An isoleucine on a helix of the target sits among tyrosines from the antibody's heavy chain, right beside an aspartate that offers hydrogen bonds. The target is a MerR family transcriptional regulator from Sporosarcina, possibly a single domain of it, and the binder is an antibody Fv.

Target sequence: MGKDKLRIGELADIAGVSKRTIDYYTNLNLLKPSRSDTGYRLFELSDVEQLDKISHLKGKGFSLEEINEKLAFPDTSEQVLEKALLVKSNLQELLVLLKRAERENSSIKESITHDTLPVIQALLQLLV

Starting design: VH: QVQLVQSGAEVKKPGASVKVSCKASGYDEDSPYIHWVRQAPGQGLEWMGRIYSDYLYTKYAPRLQDRVTMTRDTSTSTVYMELSSLRSEDTAVYYCARLQSSDYDDGPGPDYWGQGTTVTVSS VL: DVVMTQSPLSLPVTLGQPASISCKSSQSLVDPFEEPHVNWFQQRPGQSPRRLIYKTSNRDSGVPDRFSGSGSGTDFTLKISRVEAEDVGVYYCMQHRHLVHTFGQGTRLEIK

A model of the two together, with the target as the first chain:
């Protein structure tokens, strides 16, 4: 597993925004970093996506106050769409890995199918 | 000087996959950002995605997200772009590029582009 | 996604005359602390692209001062004060404010 915490400079680099913008949004509680043992702020990879969402809402003309309200209380359909996109991304990555495992005659495919297939079947039953 | 050297031209059939490599060489050969941009014959530039290697963070153009995978081999300073389920419209020159997206202190460094890799998809 | 729309798509120019290329985004790219993240690239015939302008108006090192960029939230412009023969090629704007980056369609600059 790679790094799961980011310092402000790393977040700025990945998200393509300035450190000033990150500070600004942190002061508005649009970002909620944790603290390291030595007191500096630690951000997560999910904050990259949060910054992108804020940027899109600003691009559509919402004020930061309106954005803060929308992000604090997203409606159910927005939450479903966000989760669906994450599921799609993870399933796509899994498909690539399973194709590689099949070429290498790995047994990992059967273990993953055993643990994962019931969840996929339940989702399909809800959506069909 | 930093150079991005790409693998050679490829001819593929529809439905196959292609994996293009991009190796950084020269001074400052490790870049946290590598972008992939393609250009079909007579057409404009299309951004395909980027990889931020230290965190294995990738972002892909939504149109290609289902078919593109970007990876890195840190031991060789090489980034790979794999495009699956190839179609004739995937015929293009594929570029890797080192484009810094944020300003640390001194502005973005110079951009670096690979020489391009021609991928031809024909039946 | 943010759409970047360039005009004109073809720009014939007399040598030594100015040229102006427009790029319009489908969403505001305003940032409270920085100029909008819009880059301009040049692609000469048979070559890889090269960045000319970053963050709306900032020239990259080694780019002649006859190139300038300007713009605001949705409207961006690349200007060449005096077109030279070496300027023939295709010019692209690109936004990188959002994680999904997008290019304009390109403007082909020709000497007439």
């Amino acid at each position: 597993m790679g790094k799961d915490k980011l310092r402000i400079g790393e977040l700025a680099d990945i998200a393509g925004v300035s450190k000033r913008t990150i500070d600004y949004y942190t002061n508005l509680n649009l970002l909620k970093p944790s603290r390291s043992d030595t007191g500096y702020r630690l951000f997560e990879l999910s904050d990259v996506e949060q910054l992108d969402k804020i940027s899109h809402l600003k691009g559509k003309g919402f004020s930061l106050e309106e954005i803060n309200e929308k992000l604090a209380f997203p409606d159910t359909s927005e939450q479903v769409l966000e989760k669906a996109l994450l599921v799609k991304s993870n399933l796509q990555e899994l498909l690539v890995l399973l194709k590689r495992a099949e070429r290498e005659n790995s047994s990992i495919k059967e273990s993953i199918t055993h643990d994962t297939l019931p969840v996929i079947q339940a989702l399909l039953q809800l959506l069909v | 000087q930093v150079q991005l050297v790409q693998s050679g031209a490829e001819v593929k059939k529809p439905g196959a996959s292609v994996k293009v490599s991009c190796k950084a060489s020269g001074y400052d050969e490790d870049s946290p950002y590598i972008h992939w941009v393609r250009q079909a014959p007579g057409q404009g530039l299309e951004w395909m995605g980027r990889i931020y290697s230290d965190y294995l963070y990738t972002k892909y153009a939504p149109r290609l997200q289902d078919r593109v995978t970007m990876t890195r081999d840190t031991s060789t300073s090489t980034v790979y772009m794999e495009l699956s389920s190839l179609r004739s419209e995937d015929t293009a020159v594929y570029y890797c590029a080192r484009l810094q997206s944020s300003d640390y202190d001194d502005g973005p460094g110079p951009d670096y582009w690979g020489q391009g890799t021609t991928v031809t998809v024909s039946s | 996604d943010v759409v970047m729309t360039q005009s004109p798509l073809s720009l014939p120019v007399t040598l030594g005359q100015p040229a102006s290329i427009s790029c319009k985004s489908s969403q505001s790219l305003v940032d409270p602390f920085e100029e909008p993240h819009v880059n301009w690239f040049q692609q000469r015939p048979g070559q890889s692209p090269r960045r000319l302008i970053y963050k709306t108006s900032n020239r990259d090192s080694g780019v002649p001062d006859r190139f300038s960029g300007s713009g605001s939230g949705t409207d961006f412009t690349l200007k060449i004060s005096r077109v030279e023969a070496e300027d023939v090629g295709v010019y692209y704007c690109m936004q990188h404010r959002h994680l999904v980056h997008t290019f304009g369609q390109g403007t082909r600059l020709e000497i007439k």

All structures and binding effects here are model predictions, so experiments might show something different.

Numbering runs sequentially along each chain. Antibody residues are marked heavy-chain or light-chain, and each variant is built from and compared with the reference, the best design so far. At the start, the heavy chain surrounds target D13 and I14 and reaches E10 and E49. The light chain covers target A15 to Y24 and V48 to G59.

## Mutations across CDR-H3

Q: What does heavy-chain S101→N + S102→W + Y104→N do?

A: Predicted affinity decreases sharply. In the reference, heavy-chain S101 and S102 hydrogen-bond to target D13, while heavy-chain Y104 only grazes it. The variant cannot be placed reliably on the target. Tryptophan may be too bulky for a serine's spot, but no mutation can be singled out.

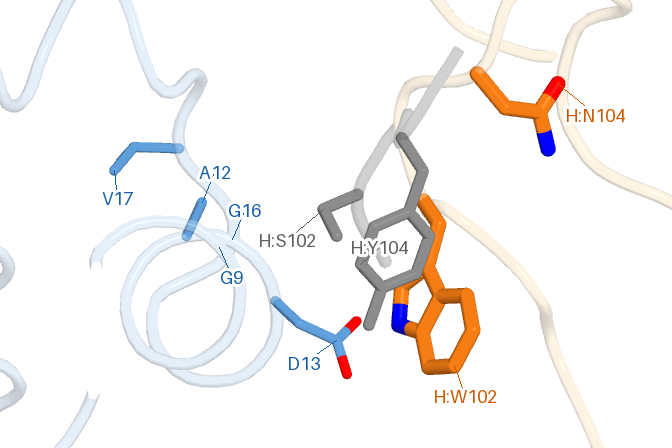
Heavy-chain S102→W and Y104→N overlaid on the reference pose near target D13 and G16, with old side chains gray, new ones orange and target residues blue. Each close-up shows one of several predicted models, with close polar atoms joined by dashes; only those that persist from model to model count as bonds in the text.

## Methionine in CDR-L1

Q: How does light-chain F33→M fare?

A: It scores far below the reference. Light-chain F33 rests against target R20, T21 and Y24, and with methionine no dependable binding mode emerges. Both side chains are hydrophobic, which suggests that this patch needs the flat, rigid shape of the ring.

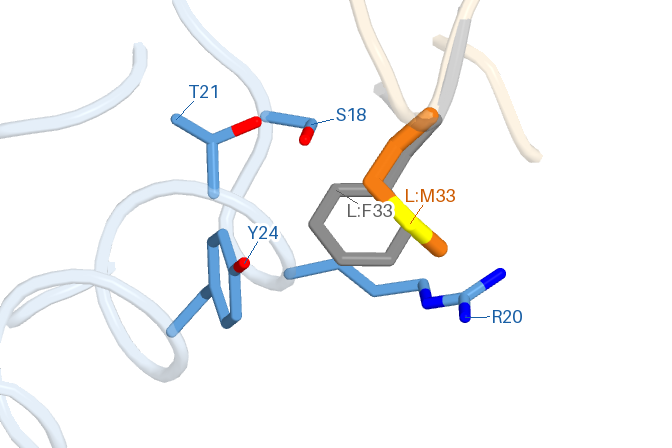
Light-chain F33→M superimposed on the reference pose beside target R20, T21 and Y24.

## Valine in CDR-H3

Q: What is the effect of heavy-chain S102→V?

A: Predicted affinity increases, and this variant becomes the reference. Serine hydrogen-bonds to target D13, whereas valine only brushes it, so the contacts do not explain the gain. One possibility is that the bond is worth little, since water competes for such partners.

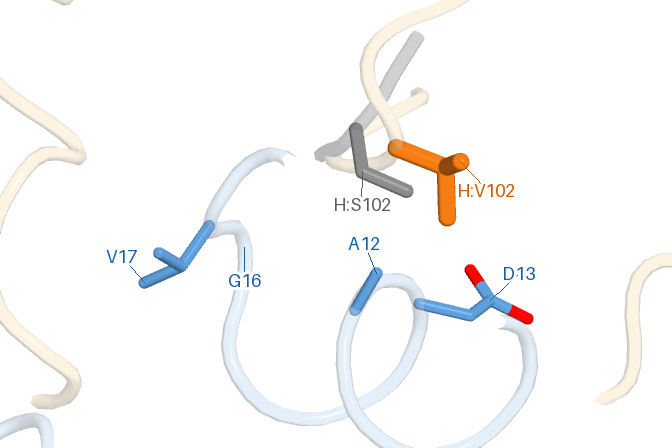
Heavy-chain S102→V near target D13 and G16.

## Aromatic positions in both chains

Q: What happens with heavy-chain Y52→F + Y104→E + light-chain F33→M?

A: The combination is predicted to be severely damaging. In the reference, heavy-chain Y52 of CDR-H2 lies against target D13 and I14 and now hydrogen-bonds to D13, while heavy-chain Y104 has no lasting contact. The new contacts are uncertain, but light-chain F33→M, already harmful alone, could account for the drop.

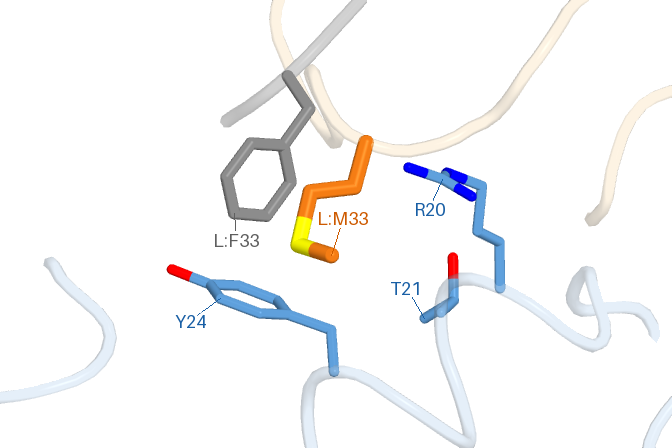
Light-chain F33→M with target R20, T21 and Y24.

## A hydroxyl in CDR-H2

Q: What does heavy-chain Y52→F do alone?

A: It underperforms in silico. Without the hydroxyl, the ring keeps touching target I14 but loses both its hydrogen bond and its packing with D13. Added contact between light-chain E34 and target S18 does not compensate. The hydroxyl plausibly makes the ring a better neighbor for a charged aspartate.

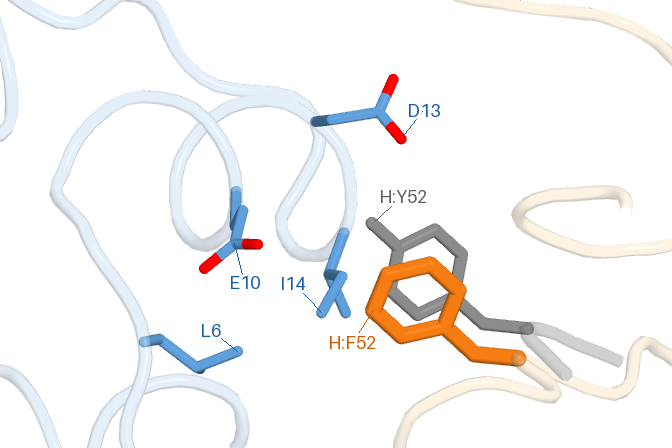
Heavy-chain Y52→F beside target D13 and I14.

## CDR-H2 together with CDR-L1

Q: How does heavy-chain R50→N + Y52→F + light-chain F33→L compare?

A: The predicted effect is strongly negative. The mutations remove the arginine that bonds to target I14's backbone, the hydroxyl that bonds to target D13, and the ring against target Y24. No trustworthy complex results. Leucine may be another poor substitute for that ring, though its role is not isolated.

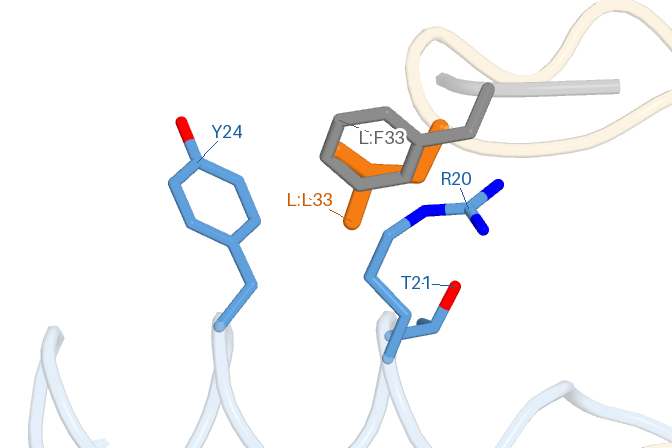
Light-chain F33→L facing target R20, T21 and Y24.

## Polar positions across the interface

Q: What comes of heavy-chain R50→V + S101→T + light-chain H98→Y?

A: The set is predicted to be tolerated, with no clear gain, so the reference stays. The heavy-chain mutations give up hydrogen bonds to the backbone of target I14 and D13. In CDR-L3, tyrosine lies against target S55 and H56 as histidine does.

Elsewhere, light-chain Q27 gains a hydrogen bond to target H56, and light-chain P32 and E34 settle against target T21 and S18. Either the lost bonds matter little or these gains offset them.

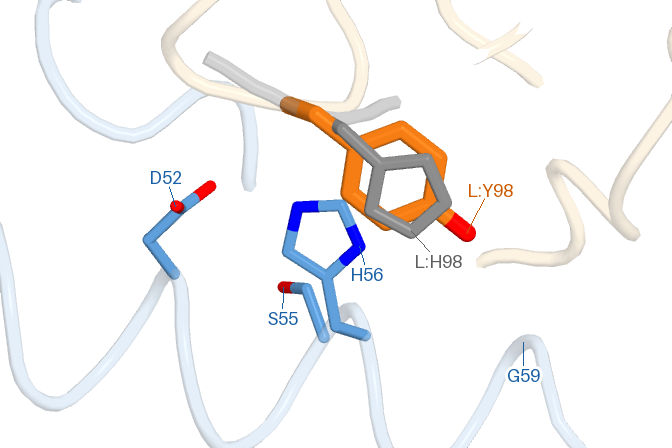
Light-chain H98→Y next to target S55 and H56.

## Glutamate, leucine and glutamine

Q: What does heavy-chain Y55→E + light-chain S28→L + H98→Q do?

A: Predicted affinity decreases steeply. In the reference, heavy-chain Y55 touches target K3, L6, E10 and I14 and hydrogen-bonds to E10 and the K5 backbone. Light-chain S28 pairs backbone to backbone with target G59, and light-chain H98 meets target S55 and H56. The variant's placement is unresolved. Repulsion between the new glutamate and target E10 is one plausible cause, and lost ring packing is another.

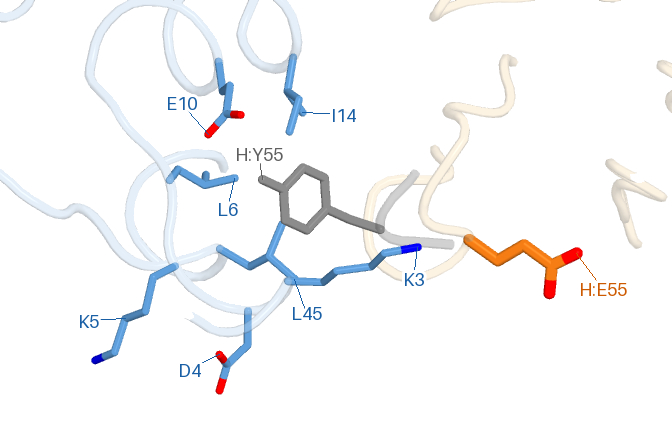
Heavy-chain Y55→E overlaid on the reference pose near target L6, E10 and I14.

## Exchanging ring side chains

Q: Where does heavy-chain Y57→F + light-chain F33→K + H98→T land?

A: It scores far below the reference. Heavy-chain Y57 in CDR-H2 covers target I14 and V48 and hydrogen-bonds to E49, a bond that phenylalanine's ring cannot make. Lysine would also bring a positive charge near target R20, and threonine removes the ring beside target H56. Without a reliable structure, all remain suspects.

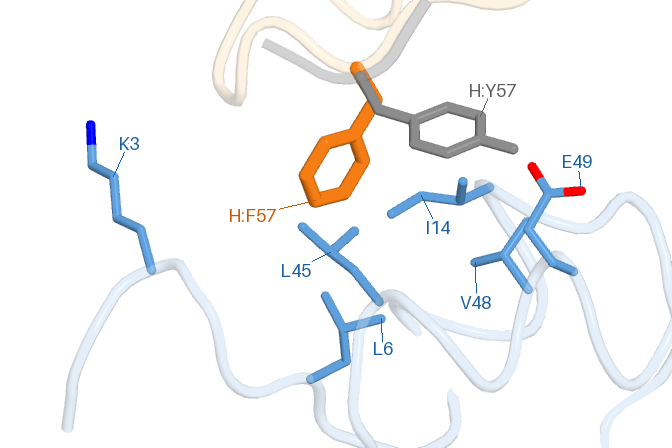
Heavy-chain Y57→F superimposed on the reference pose by target I14, V48 and E49.

## Charges and a proline

Q: What follows from heavy-chain D54→K + Y104→E + light-chain P32→V?

A: This variant outperforms the reference in silico, and all its mutations carry forward. Heavy-chain D54 in CDR-H2 hardly reaches target K3, but lysine forms a salt bridge with target E10. In CDR-L1, valine extends proline's contact with target Y24 to Y25 and K58.

Heavy-chain E104 only skims target S18 and K19, and light-chain S28 loses its packing against target G59. The charge pairing and broader valine contact are the likeliest contributors, though neither is tested alone.

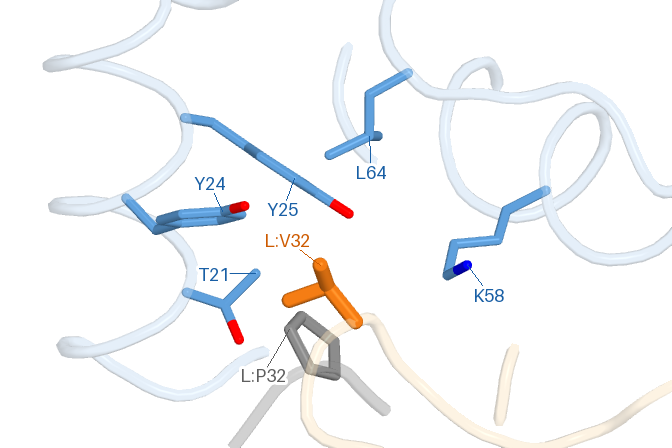
Light-chain P32→V among target Y24, Y25 and K58.

## Trimming side chains

Q: What about heavy-chain Y52→F + L56→A + light-chain F33→M?

A: It underperforms badly in silico. In the reference, heavy-chain Y52 leans on target D13 and I14, and heavy-chain L56 has no persistent partner. The variant finds no convincing fit, as with every replacement of light-chain F33, so losing that ring is the probable cause.

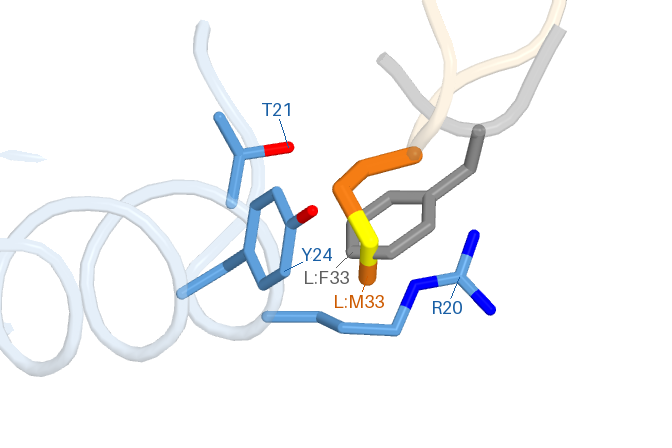
Light-chain F33→M laid over the reference pose at target R20, T21 and Y24.

## A methyl group in CDR-H1

Q: What does heavy-chain S31→T change?

A: Predicted affinity is essentially unchanged, and the mutation is not kept. Neither serine nor threonine consistently reaches the target, so the extra methyl group presumably has nothing to act on.

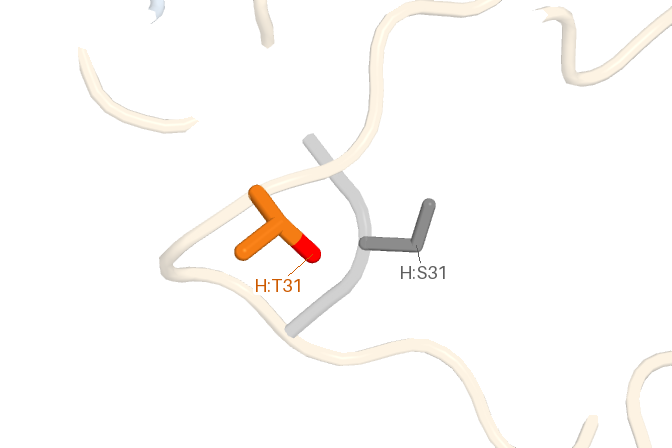
Heavy-chain S31→T, with the old binder laid onto the new pose and no target residue close enough to draw.

## Asparagine, glycine and phenylalanine

Q: How does heavy-chain Y33→N + Q100→G + light-chain H98→F fare?

A: It is predicted to be advantageous and becomes the reference. In CDR-H1, asparagine keeps tyrosine's hydrogen bond to the backbone of target D13 but lets go of I14. Light-chain F98 retains packing with target S55 and H56, without histidine's hydrogen bond to S55. Heavy-chain position 100 has no stable contact before or after.

Meanwhile, heavy-chain Y57 reaches target L45, heavy-chain S101 gains a hydrogen bond to target D13, and heavy-chain V102 meets target G16. Light-chain Q27 loses its packing with target G59. Smaller side chains may let the heavy-chain loops settle differently, but the credit belongs to the whole set.

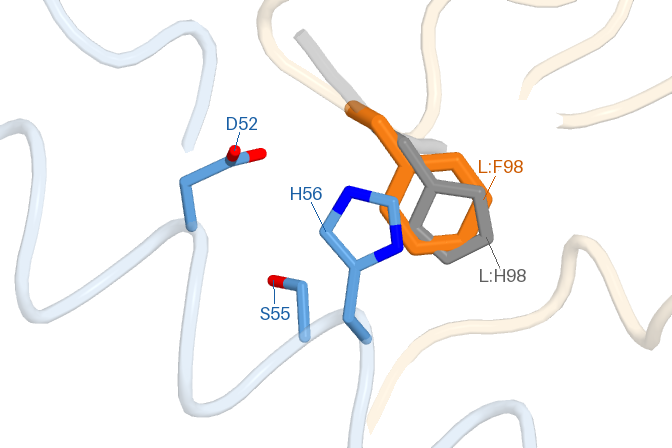
Light-chain H98→F beside target D52, S55 and H56.

## A shorter amide in CDR-L1

Q: What is the effect of light-chain Q27→N?

A: The predicted effect is neutral, and glutamine stays. It only grazes target H56, G59 and K60, and the shorter asparagine loses even that. Heavy-chain D103 picks up contact with target K19, with no evident net benefit.

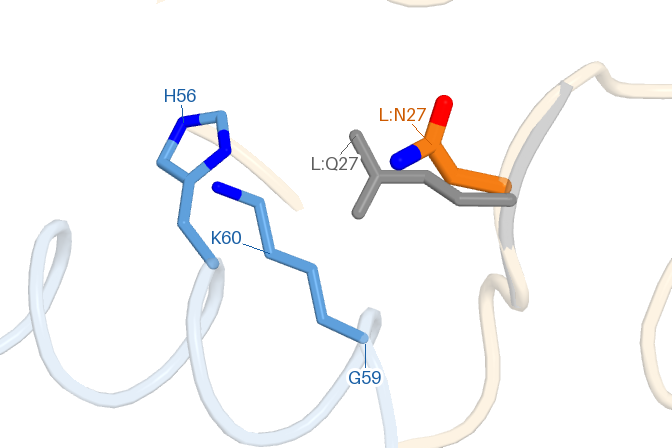
Light-chain Q27→N near target H56, G59 and K60.

## Isoleucine in CDR-H3

Q: How does heavy-chain S101→I compare?

A: It scores about level with the reference and is not carried forward. Isoleucine trades serine's hydrogen bond to target D13 for packing against the same residue, apparently an even exchange.

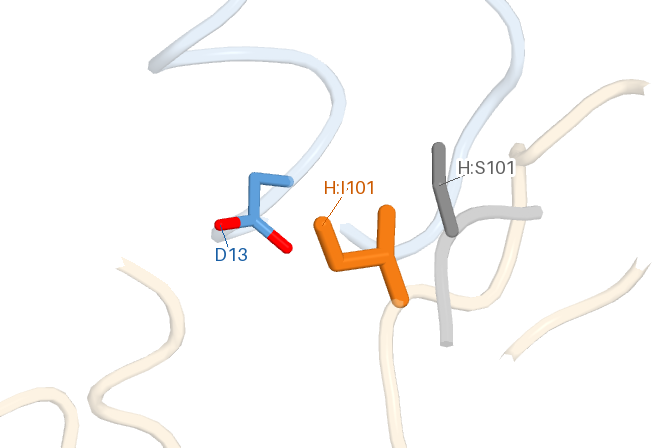
Heavy-chain S101→I next to target D13.

## What this target wants

The best design carries heavy-chain Y33→N + D54→K + Q100→G + S102→V + Y104→E and light-chain P32→V + H98→F. It scores far above the start, and its interface is predicted with confidence.

Final design: VH: QVQLVQSGAEVKKPGASVKVSCKASGYDEDSPNIHWVRQAPGQGLEWMGRIYSKYLYTKYAPRLQDRVTMTRDTSTSTVYMELSSLRSEDTAVYYCARLGSVDEDDGPGPDYWGQGTTVTVSS VL: DVVMTQSPLSLPVTLGQPASISCKSSQSLVDVFEEPHVNWFQQRPGQSPRRLIYKTSNRDSGVPDRFSGSGSGTDFTLKISRVEAEDVGVYYCMQHRFLVHTFGQGTRLEIK

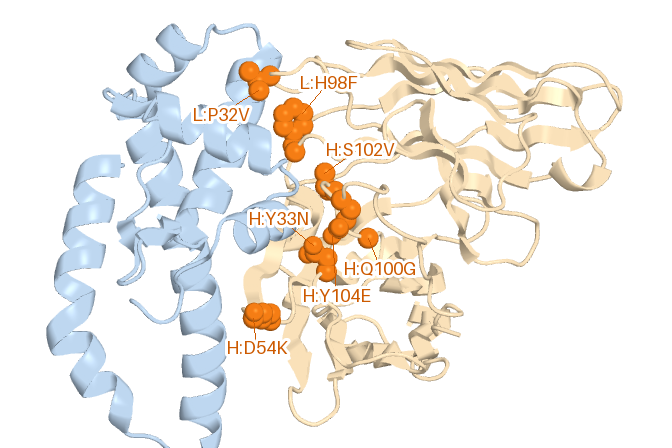
The whole final complex, with the target pale blue, the binder pale orange and side chains that differ from the start as orange spheres.

On the light chain, the predictions most clearly favor phenylalanine at position 33, against target R20, T21 and Y24. The best design pairs it with light-chain V32 on target Y24 and Y25, and keeps light-chain L99 against target A15, V48 and D52. At light-chain position 98, histidine, tyrosine and phenylalanine all appear compatible with target S55 and H56.

On the heavy chain, they favor CDR-H2 tyrosines around target L6, D13, I14 and V48. The evidence is direct for heavy-chain Y52, but comes only from combined mutations for heavy-chain Y55 and Y57. Heavy-chain K54 and K59 complement this surface by pairing with target E10 and E49. CDR-H3 is more permissive, accepting branched hydrophobic side chains at positions 101 and 102.

The predictions argue against replacing light-chain F33 or removing the hydroxyl of heavy-chain Y52. More tentatively, they disfavor an acidic residue beside target E10 and a very bulky one at heavy-chain position 102.